A phenylalanine on one of the target's strands lies amid the site, with hydrophobic neighbours, a lysine and an acidic turn nearby. The target is a Ribonucleases P/MRP subunit Pop8-like domain-containing protein from Ceratobasidiaceae, and the binder is an antibody Fv. All structures and binding effects here are model predictions, so experiments might show something different.

Target sequence: MSKAKSRTLESPYHYIFLEVSPPTEHLSLRYAIQKALQQTFGITRAGIAVDILSEEGDSVVIRVVSEDAKYVVSALPTWSNPTMRVLKETPFLPSGDIIDE

Starting binder: VH: QVQLVQSGGEVKKPGASVKVSCKASGYTSTYRYLSWVRQAPGQGLEWMGWINLDNGKTNYEQKFQGRVTMTTDTSTGTAYMELRSLTSDDTAVYYCARLKVFIIKSSMLMFMDVWGQGTTVTVSS VL: DIQLTQSPDSLAVSLGERATINCKSSQSLFNEFNQDSDLAWYQQKPGQPPKLLIYWVDIRASGVPDRFSGSGSGTDFTLTISSLQAEDVAVYYCQQSLQQRLTFGGGTKVDIK

Predicted starting complex, target first:
Amino acid sequence: MSKAKSRTLESPYHYIFLEVSPPTEHLSLRYAIQKALQQTFGITRAGIAVDILSEEGDSVVIRVVSEDAKYVVSALPTWSNPTMRVLKETPFLPSGDIIDE
Amino acid sequence: QVQLVQSGGEVKKPGASVKVSCKASGYTSTYRYLSWVRQAPGQGLEWMGWINLDNGKTNYEQKFQGRVTMTTDTSTGTAYMELRSLTSDDTAVYYCARLKVFIIKSSMLMFMDVWGQGTTVTVSS
Amino acid sequence: DIQLTQSPDSLAVSLGERATINCKSSQSLFNEFNQDSDLAWYQQKPGQPPKLLIYWVDIRASGVPDRFSGSGSGTDFTLTISSLQAEDVAVYYCQQSLQQRLTFGGGTKVDIK
Repeated sequence: MSKAKSRTLESPYHYIFLEVSPPTEHLSLRYAIQKALQQTFGITRAGIAVDILSEEGDSVVIRVVSEDAKYVVSALPTWSNPTMRVLKETPFLPSGDIIDE
Repeated sequence: QVQLVQSGGEVKKPGASVKVSCKASGYTSTYRYLSWVRQAPGQGLEWMGWINLDNGKTNYEQKFQGRVTMTTDTSTGTAYMELRSLTSDDTAVYYCARLKVFIIKSSMLMFMDVWGQGTTVTVSS
Repeated sequence: DIQLTQSPDSLAVSLGERATINCKSSQSLFNEFNQDSDLAWYQQKPGQPPKLLIYWVDIRASGVPDRFSGSGSGTDFTLTISSLQAEDVAVYYCQQSLQQRLTFGGGTKVDIK
């Protein structure tokens, strides 16, 4: 009877929208994300898989496994070179495929 | 730090064309979209269209379709907006603006985060 | 085809008081990503180009003071200046970009009373 049980499947991913200042190339951004996780949560969390789905100037979209999103959202704002501001987080994308698979 | 510098003001006669330039300083190659907006004296902002600076693809507002051409010269890093068949109703300040864009699939969220200083175009007989 | 209607057309507020500006869309701005609406607010001071204040409904642009905040969803959006300062005298515009087409509201002039 509970609505909480009516959800049989949760989204496997969360999508996090970032503002990265200064604009940072793909490999350097990967390192910054990894380092932020490591400094905040230790080596275990440094291995969290983070997919960079798009970069347009300072505007970045990343994908993580839903369970890991809370660590990523907490860690990235603590980094300062580049700064990584979390703008929005959602478990949803439109039906259809992500542009970069 | 990023600045958009536009060409100087122009006076035109009805029926003529105007071509306004917009050049970025400090621009990184990762910013690919530029928008043009105009503002008639004492009026609000009116979007004219945007251009993808990498491939030249454009999206024009319906009102300007057929009269406007937006282009880019990658060798100089300069964007252009040409408006043809001018009338006195085209008297306005014309702005270029860098688009801050989030792209997911074919969808875009677009906001103008850096604006040029504006170019005054006066159409008078 | 989306129209943005701002209200009021002009507003006079005493220094240090709250200013509230509304923007109403003719259609829901809830985007196809199941996200809140893609609405922005711009400030234009006399003789200057517009400046981005707020994007994605409630995200302050870099360098924008805390007294500026945005809210709303669907068709109804609000820009709030919690404590008006002299430098906030300007015209404020809302803007949407649904379907890759951008439109602006008509503007709201804010003055000191």

Numbering runs sequentially along each chain. H: and L: mark the binder's heavy and light chains, and unprefixed residues are the target's. That phenylalanine is Phe17, initially touched by H:Phe102 and H:Ile104 of CDR-H3 and L:Trp56 of CDR-L2. Each candidate is made from, and compared with, the best design so far, the incumbent.

Mutating L:aspartate 58 to glutamine, in CDR-L2, yields a binder predicted to be tighter. The aspartate forms a salt bridge with Lys88, whereas the glutamine only grazes it. Giving up an ion pair is hardly an obvious gain, and the contacts do not explain it. This candidate becomes the incumbent.

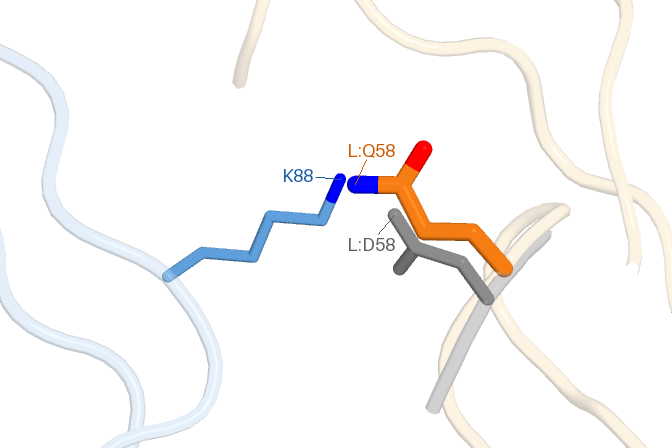
L:aspartate 58 to glutamine beside Lys88, with the old side chain gray, the new one orange and the target blue. The close-ups each come from a single predicted structure, whose polar contacts are dashed; some don't hold up in repeat predictions, and the text doesn't count them.

With L:asparagine 34 to isoleucine, in CDR-L1, predicted binding is judged better. The asparagine merely brushes Lys88, Thr90 and Phe92; the isoleucine rests on Phe17 and makes a backbone hydrogen bond to Lys88. Covering an aromatic ring with hydrocarbon plausibly helps, but the pose also moves. H:Thr30 and H:Tyr31 release the Gly57–Asp58 turn, while H:Tyr27 reaches Pro22, H:Arg98 pairs with Asp58 and H:Phe102 picks up Val60. The mutation is carried forward.

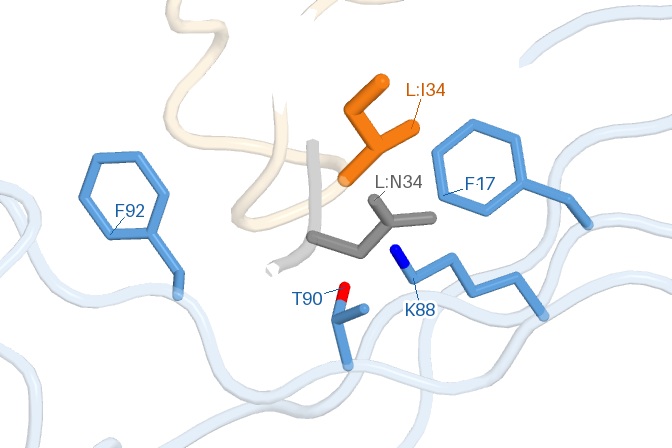
L:asparagine 34 to isoleucine, with Phe17, Lys88, Thr90 and Phe92.

The modelled complex suggests that L:isoleucine 34 to glutamate greatly loosens binding. The Phe17 packing and the bond to Lys88 disappear, leaving a glancing touch on Phe92, and the pose shifts at the cost of the H:Arg98 salt bridge. A carboxylate is expensive to strip of water, so this spot probably prefers a nonpolar group. L:Ile34 stays.

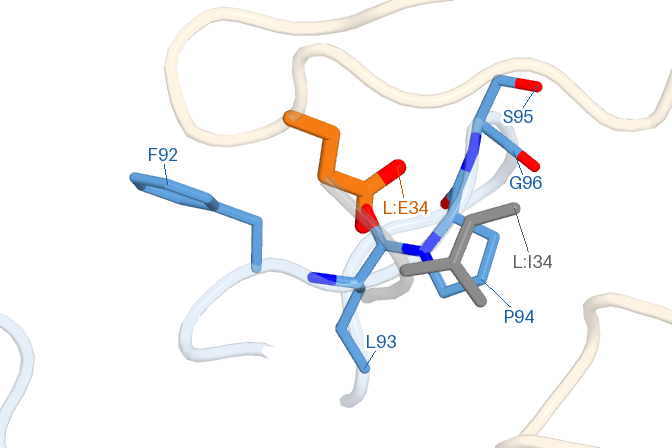
L:isoleucine 34 to glutamate near Phe92, Leu93 and Pro94, with the old binder laid onto the new pose.

Swap H:isoleucine 103 to leucine, in CDR-H3, and the candidate is expected to bind just like the incumbent. Both residues hydrogen-bond to Ser54 through the backbone and lie against Glu56. A main-chain bond can survive a side-chain change, and the branching appears to matter little. The isoleucine is retained.

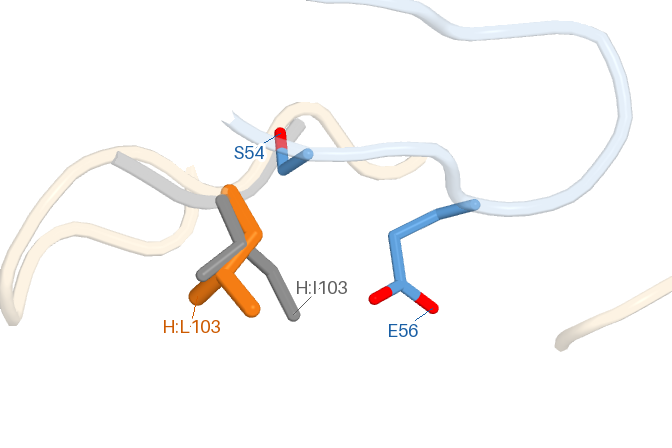
H:isoleucine 103 to leucine, with Ser54 and Glu56.

The candidate bearing L:glutamate 32 to methionine, L:phenylalanine 33 to tryptophan and L:tryptophan 56 to leucine underperforms the incumbent in the predictions. L:Met32 gives up the glutamate's packing on Phe92. L:Trp33 keeps Phe92 but loses the phenylalanine's Tyr15 contact and backbone bond to Thr90, and L:Leu56 no longer holds Phe17 or Lys88. Every position loses something, so the blame cannot be apportioned, and none is kept.

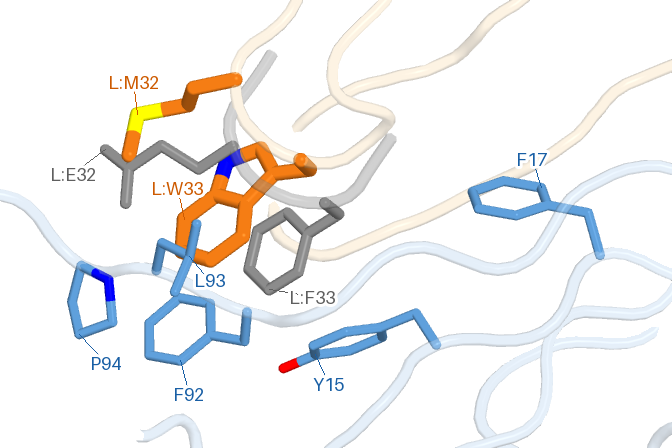
L:phenylalanine 33 to tryptophan and L:glutamate 32 to methionine, with Tyr15, Phe17 and Phe92.

With H:arginine 98 to glutamine, H:isoleucine 103 to leucine and L:phenylalanine 30 to isoleucine, predicted engagement wanes sharply. The neutral glutamine drops the salt bridge to Asp58, and the pose shifts. H:Leu103 preserves its contacts and was harmless alone, while neither residue at L:30 settles against the target. The arginine is the natural suspect, although L:Phe30 could be supporting its own loop. The incumbent stands.

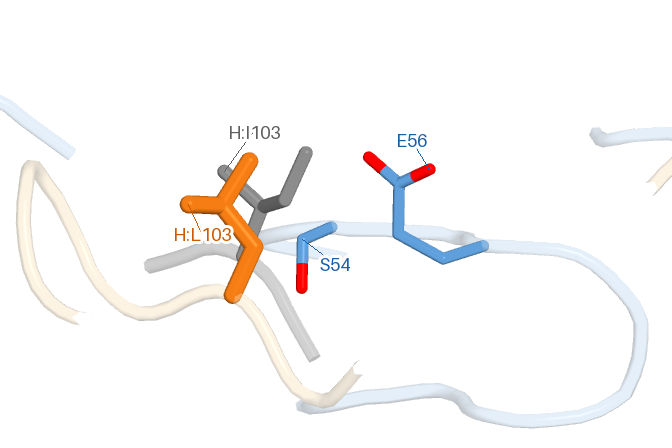
H:isoleucine 103 to leucine in this candidate, with Ser54 and Glu56.

Mutating L:tryptophan 56 to methionine yields a looser binder in the model. The indole lies against Phe17 and Lys88, and the methionine scarcely reaches either. H:Tyr31 returns to the acidic turn, but the H:Arg98 salt bridge goes. A broad, rigid ring probably covers an aromatic and a lysine better than a thin, flexible chain can, which also fits the contacts lost with leucine. The tryptophan stays.

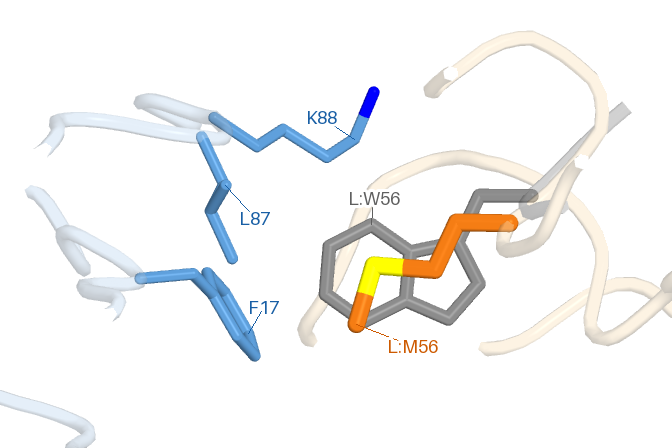
L:tryptophan 56 to methionine, with Phe17, Leu87 and Lys88.

Combining H:phenylalanine 102 to isoleucine, H:leucine 109 to threonine and L:tryptophan 56 to tyrosine gives predicted binding that is judged far worse. No reliable pose emerges, so the new contacts cannot be read. In the incumbent, H:Phe102 spans Phe17, Ser59, Val60, Val61 and Leu87, H:Leu109 grazes Phe17, and L:Trp56 rests on it. Shrinking them all may strip too much cover from that ring. The set is discarded.

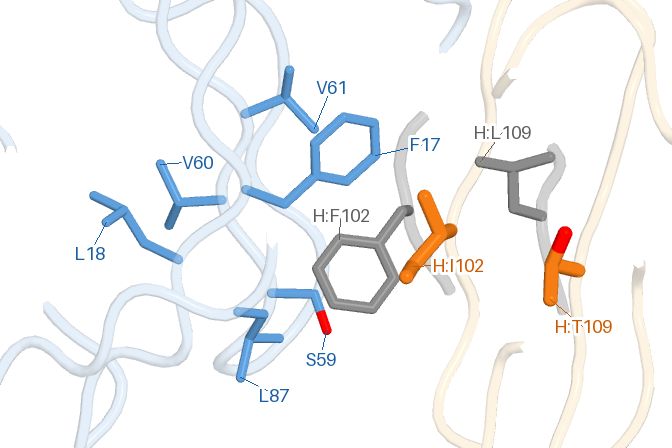
H:phenylalanine 102 to isoleucine and H:leucine 109 to threonine, with Phe17, Val61 and Leu87.

The modelled complex suggests that L:tyrosine 55 to phenylalanine, in the framework, leaves binding essentially unchanged. The tyrosine hydrogen-bonded to Glu19 in the starting design, but in the incumbent it only skims Leu87, so its hydroxyl seems dispensable. The phenylalanine sits more snugly on Leu87, while H:Tyr27 leaves Pro22. The tyrosine remains.

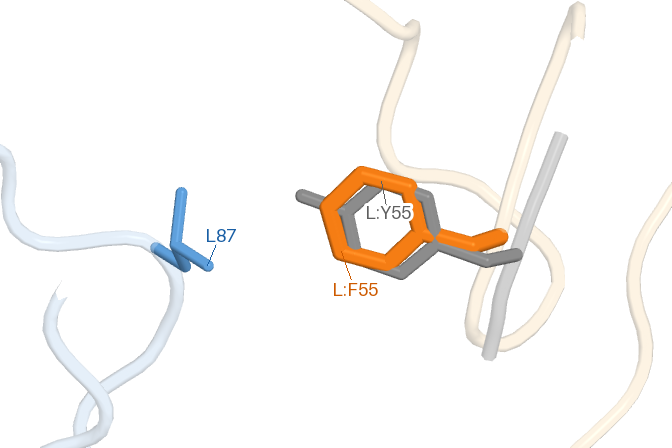
L:tyrosine 55 to phenylalanine beside Leu87.

Swap H:tyrosine 33 to asparagine, L:glutamate 32 to leucine and L:tryptophan 56 to valine, and the candidate ends up a much weaker binder by prediction. The model cannot place it with confidence. The original residues supply a light touch on Glu56, packing on Phe92, and packing on Phe17 and Lys88, respectively. Given the methionine result, losing the tryptophan probably contributes, but may not explain the whole drop. Nothing carries forward.

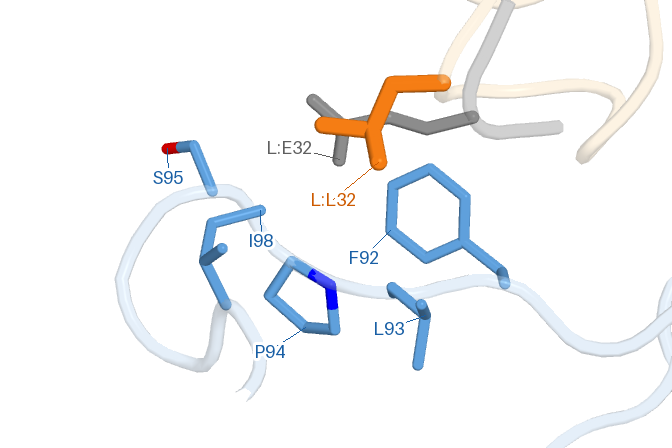
L:glutamate 32 to leucine, with Phe92, Leu93 and Pro94.

The candidate bearing H:phenylalanine 102 to asparagine is predicted to underperform the incumbent badly. Again there is no trustworthy pose, and this time a single mutation is responsible. The ring fills a largely hydrophobic patch among Phe17, Val61 and Leu87, which a small polar amide would leave mostly uncovered. I read H:Phe102 as an anchor, consistent with the poor result of the isoleucine combination, and it stays.

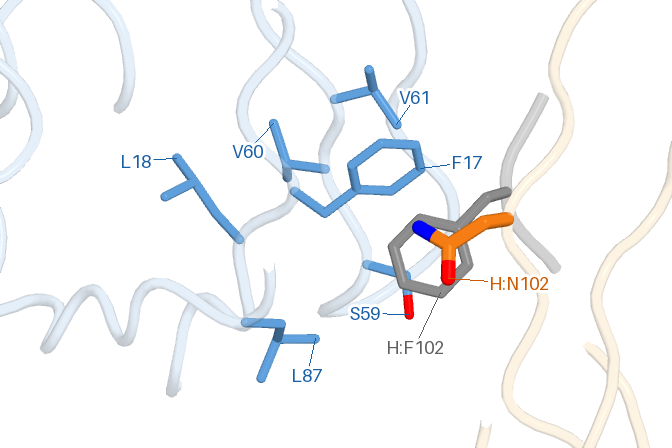
H:phenylalanine 102 to asparagine, with Phe17, Ser59, Val60, Val61 and Leu87.

With H:tyrosine 33 to serine, H:isoleucine 103 to methionine and L:phenylalanine 33 to glutamate, modelled engagement falls steeply. H:Ser33 loses an already faint touch on Glu56, and H:Met103 keeps the isoleucine's contacts. L:Glu33 gives up Tyr15 and the backbone bond to Thr90, and only brushes Phe92. Putting a charge between aromatics looks the likeliest cause, though this candidate does not isolate it. The incumbent is unchanged.

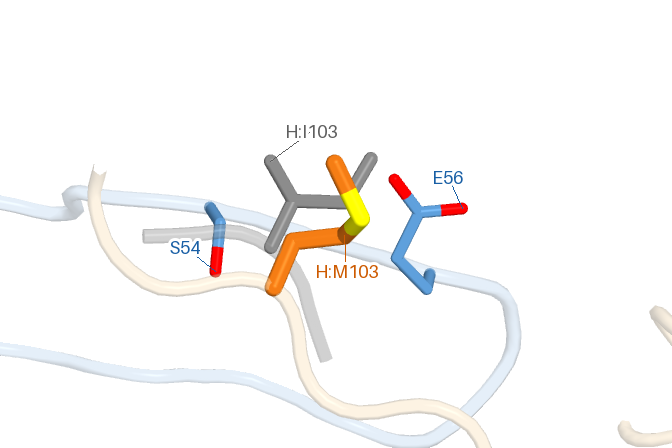
H:isoleucine 103 to methionine, with Ser54 and Glu56.

Mutating L:isoleucine 59 to glycine, in CDR-L2, yields a binder predicted to be equivalent to the incumbent. Packing against Lys88 vanishes with the side chain, and H:Tyr27 leaves Pro22, while L:Tyr55 settles onto Leu87. Either the isoleucine contributes little or that adjustment makes up for it. The glycine is not adopted.

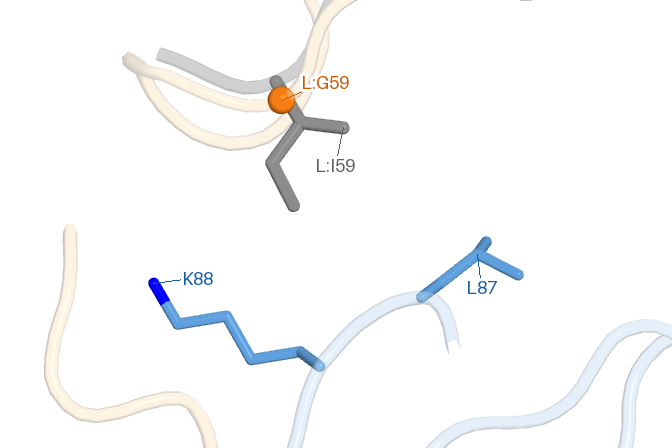
L:isoleucine 59 to glycine, with Leu87 and Lys88.

With H:tyrosine 31 to asparagine, H:isoleucine 103 to lysine and L:glutamate 32 to serine, predicted binding is judged better. Neither residue at H:31 makes a lasting contact. H:Lys103 keeps the Ser54 bond and the packing on Glu56, and adds a salt bridge to that glutamate, something isoleucine, leucine and methionine cannot offer. L:Ser32 keeps Phe92 and gains a hydrogen bond to the Leu93 backbone. Both additions are plausible contributors, as is making the binder less negative against an acidic target, but their shares are unknown. All three mutations enter the incumbent.

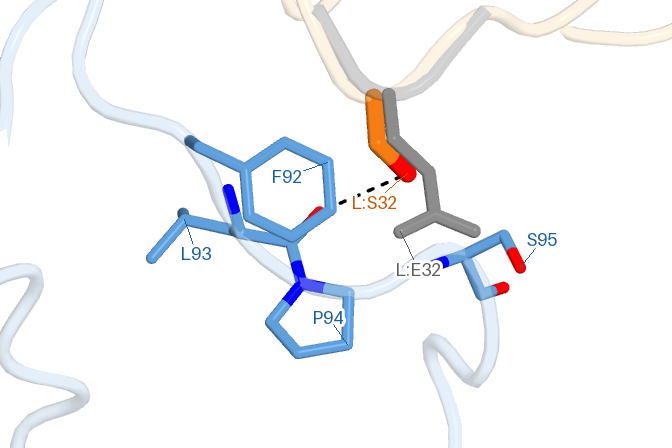
L:glutamate 32 to serine, with Phe92, Leu93, Pro94 and Ser95.

The modelled complex suggests that H:isoleucine 104 to valine makes no appreciable difference to binding. The valine keeps Tyr15 and trades Leu53 for Val61. One branched aliphatic group apparently serves as well as the other on this hydrophobic surface. The isoleucine is kept.

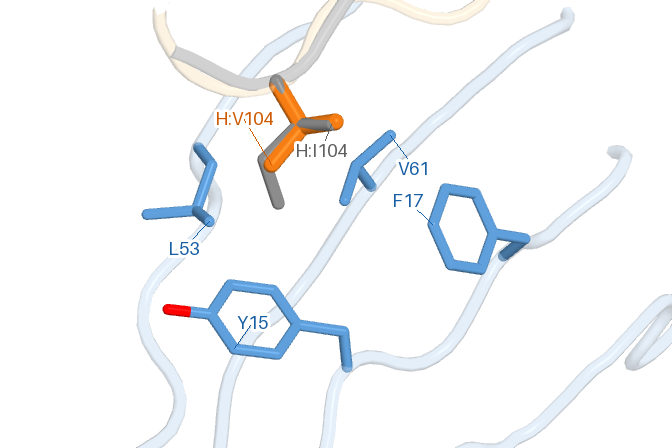
H:isoleucine 104 to valine, with Tyr15, Phe17, Leu53 and Val61.

Swap L:phenylalanine 33 to threonine and the predicted result is a much weaker binder. Packing on Tyr15 and Phe92 and the backbone bond to Thr90 give way to slight touches on Phe17 and Thr90. Its neighbours suffer too: L:Ser32 loses Phe92 and Leu93, and L:Ile34 loses its bond to Lys88. The phenyl ring seems to seat the whole CDR-L1 loop, and neither glutamate nor the bulkier tryptophan reproduced its contacts. L:Phe33 stays.

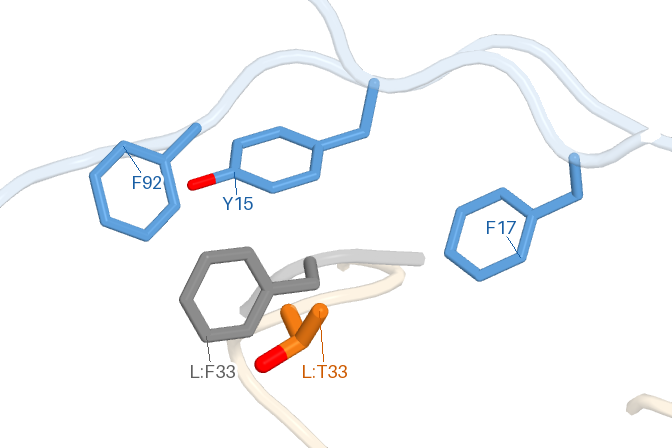
L:phenylalanine 33 to threonine, with Tyr15, Phe17 and Phe92.

The best design overall carries L:aspartate 58 to glutamine, L:asparagine 34 to isoleucine, L:glutamate 32 to serine, H:tyrosine 31 to asparagine and H:isoleucine 103 to lysine. It is predicted to bind far better than the start, with a confidently modelled interface.

Final binder: VH: QVQLVQSGGEVKKPGASVKVSCKASGYTSTNRYLSWVRQAPGQGLEWMGWINLDNGKTNYEQKFQGRVTMTTDTSTGTAYMELRSLTSDDTAVYYCARLKVFKIKSSMLMFMDVWGQGTTVTVSS VL: DIQLTQSPDSLAVSLGERATINCKSSQSLFNSFIQDSDLAWYQQKPGQPPKLLIYWVQIRASGVPDRFSGSGSGTDFTLTISSLQAEDVAVYYCQQSLQQRLTFGGGTKVDIK

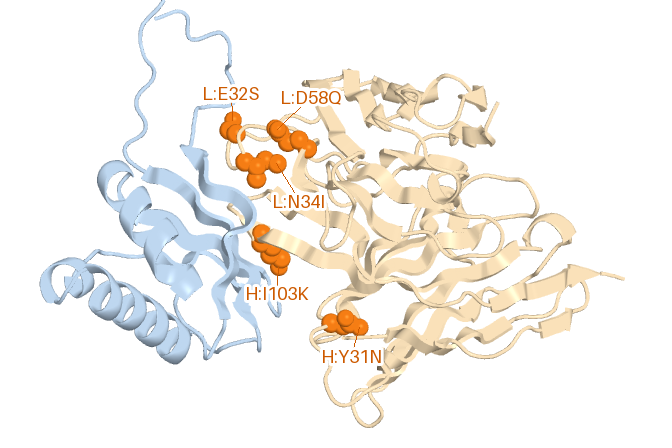
The whole final complex, with the target pale blue, the binder pale orange and side chains that differ from the start as orange spheres.

For this target, the predictions favor hydrophobic cover around Phe17: phenylalanine at H:102 reaching Val61 and Leu87, tryptophan at L:56 lying against Lys88, and isoleucine at L:34. They also favor phenylalanine at L:33, against Tyr15 and Phe92, with CDR-L1 hydrogen-bonded along Lys88, Thr90 and Leu93.

On the acidic side, the preferred design presents positive charge, with H:Lys100 pairing with Glu19 and Asp58, and H:Lys103 with Glu56. The support for H:Lys103, and for a small hydroxyl at L:32, comes only from a combined candidate. H:Arg98 is prudent to keep, although its salt bridge is not evident in the final model. Lys88 finds a partner in L:Asp36, and glutamine is favored over aspartate at L:58.

There is latitude for leucine in place of isoleucine at H:103, valine at H:104, phenylalanine at L:55 and even glycine at L:59. What the predictions discourage is shrinking the aromatics at H:102, L:33 and L:56, or putting polar and acidic side chains where the binder covers the target's hydrophobic face.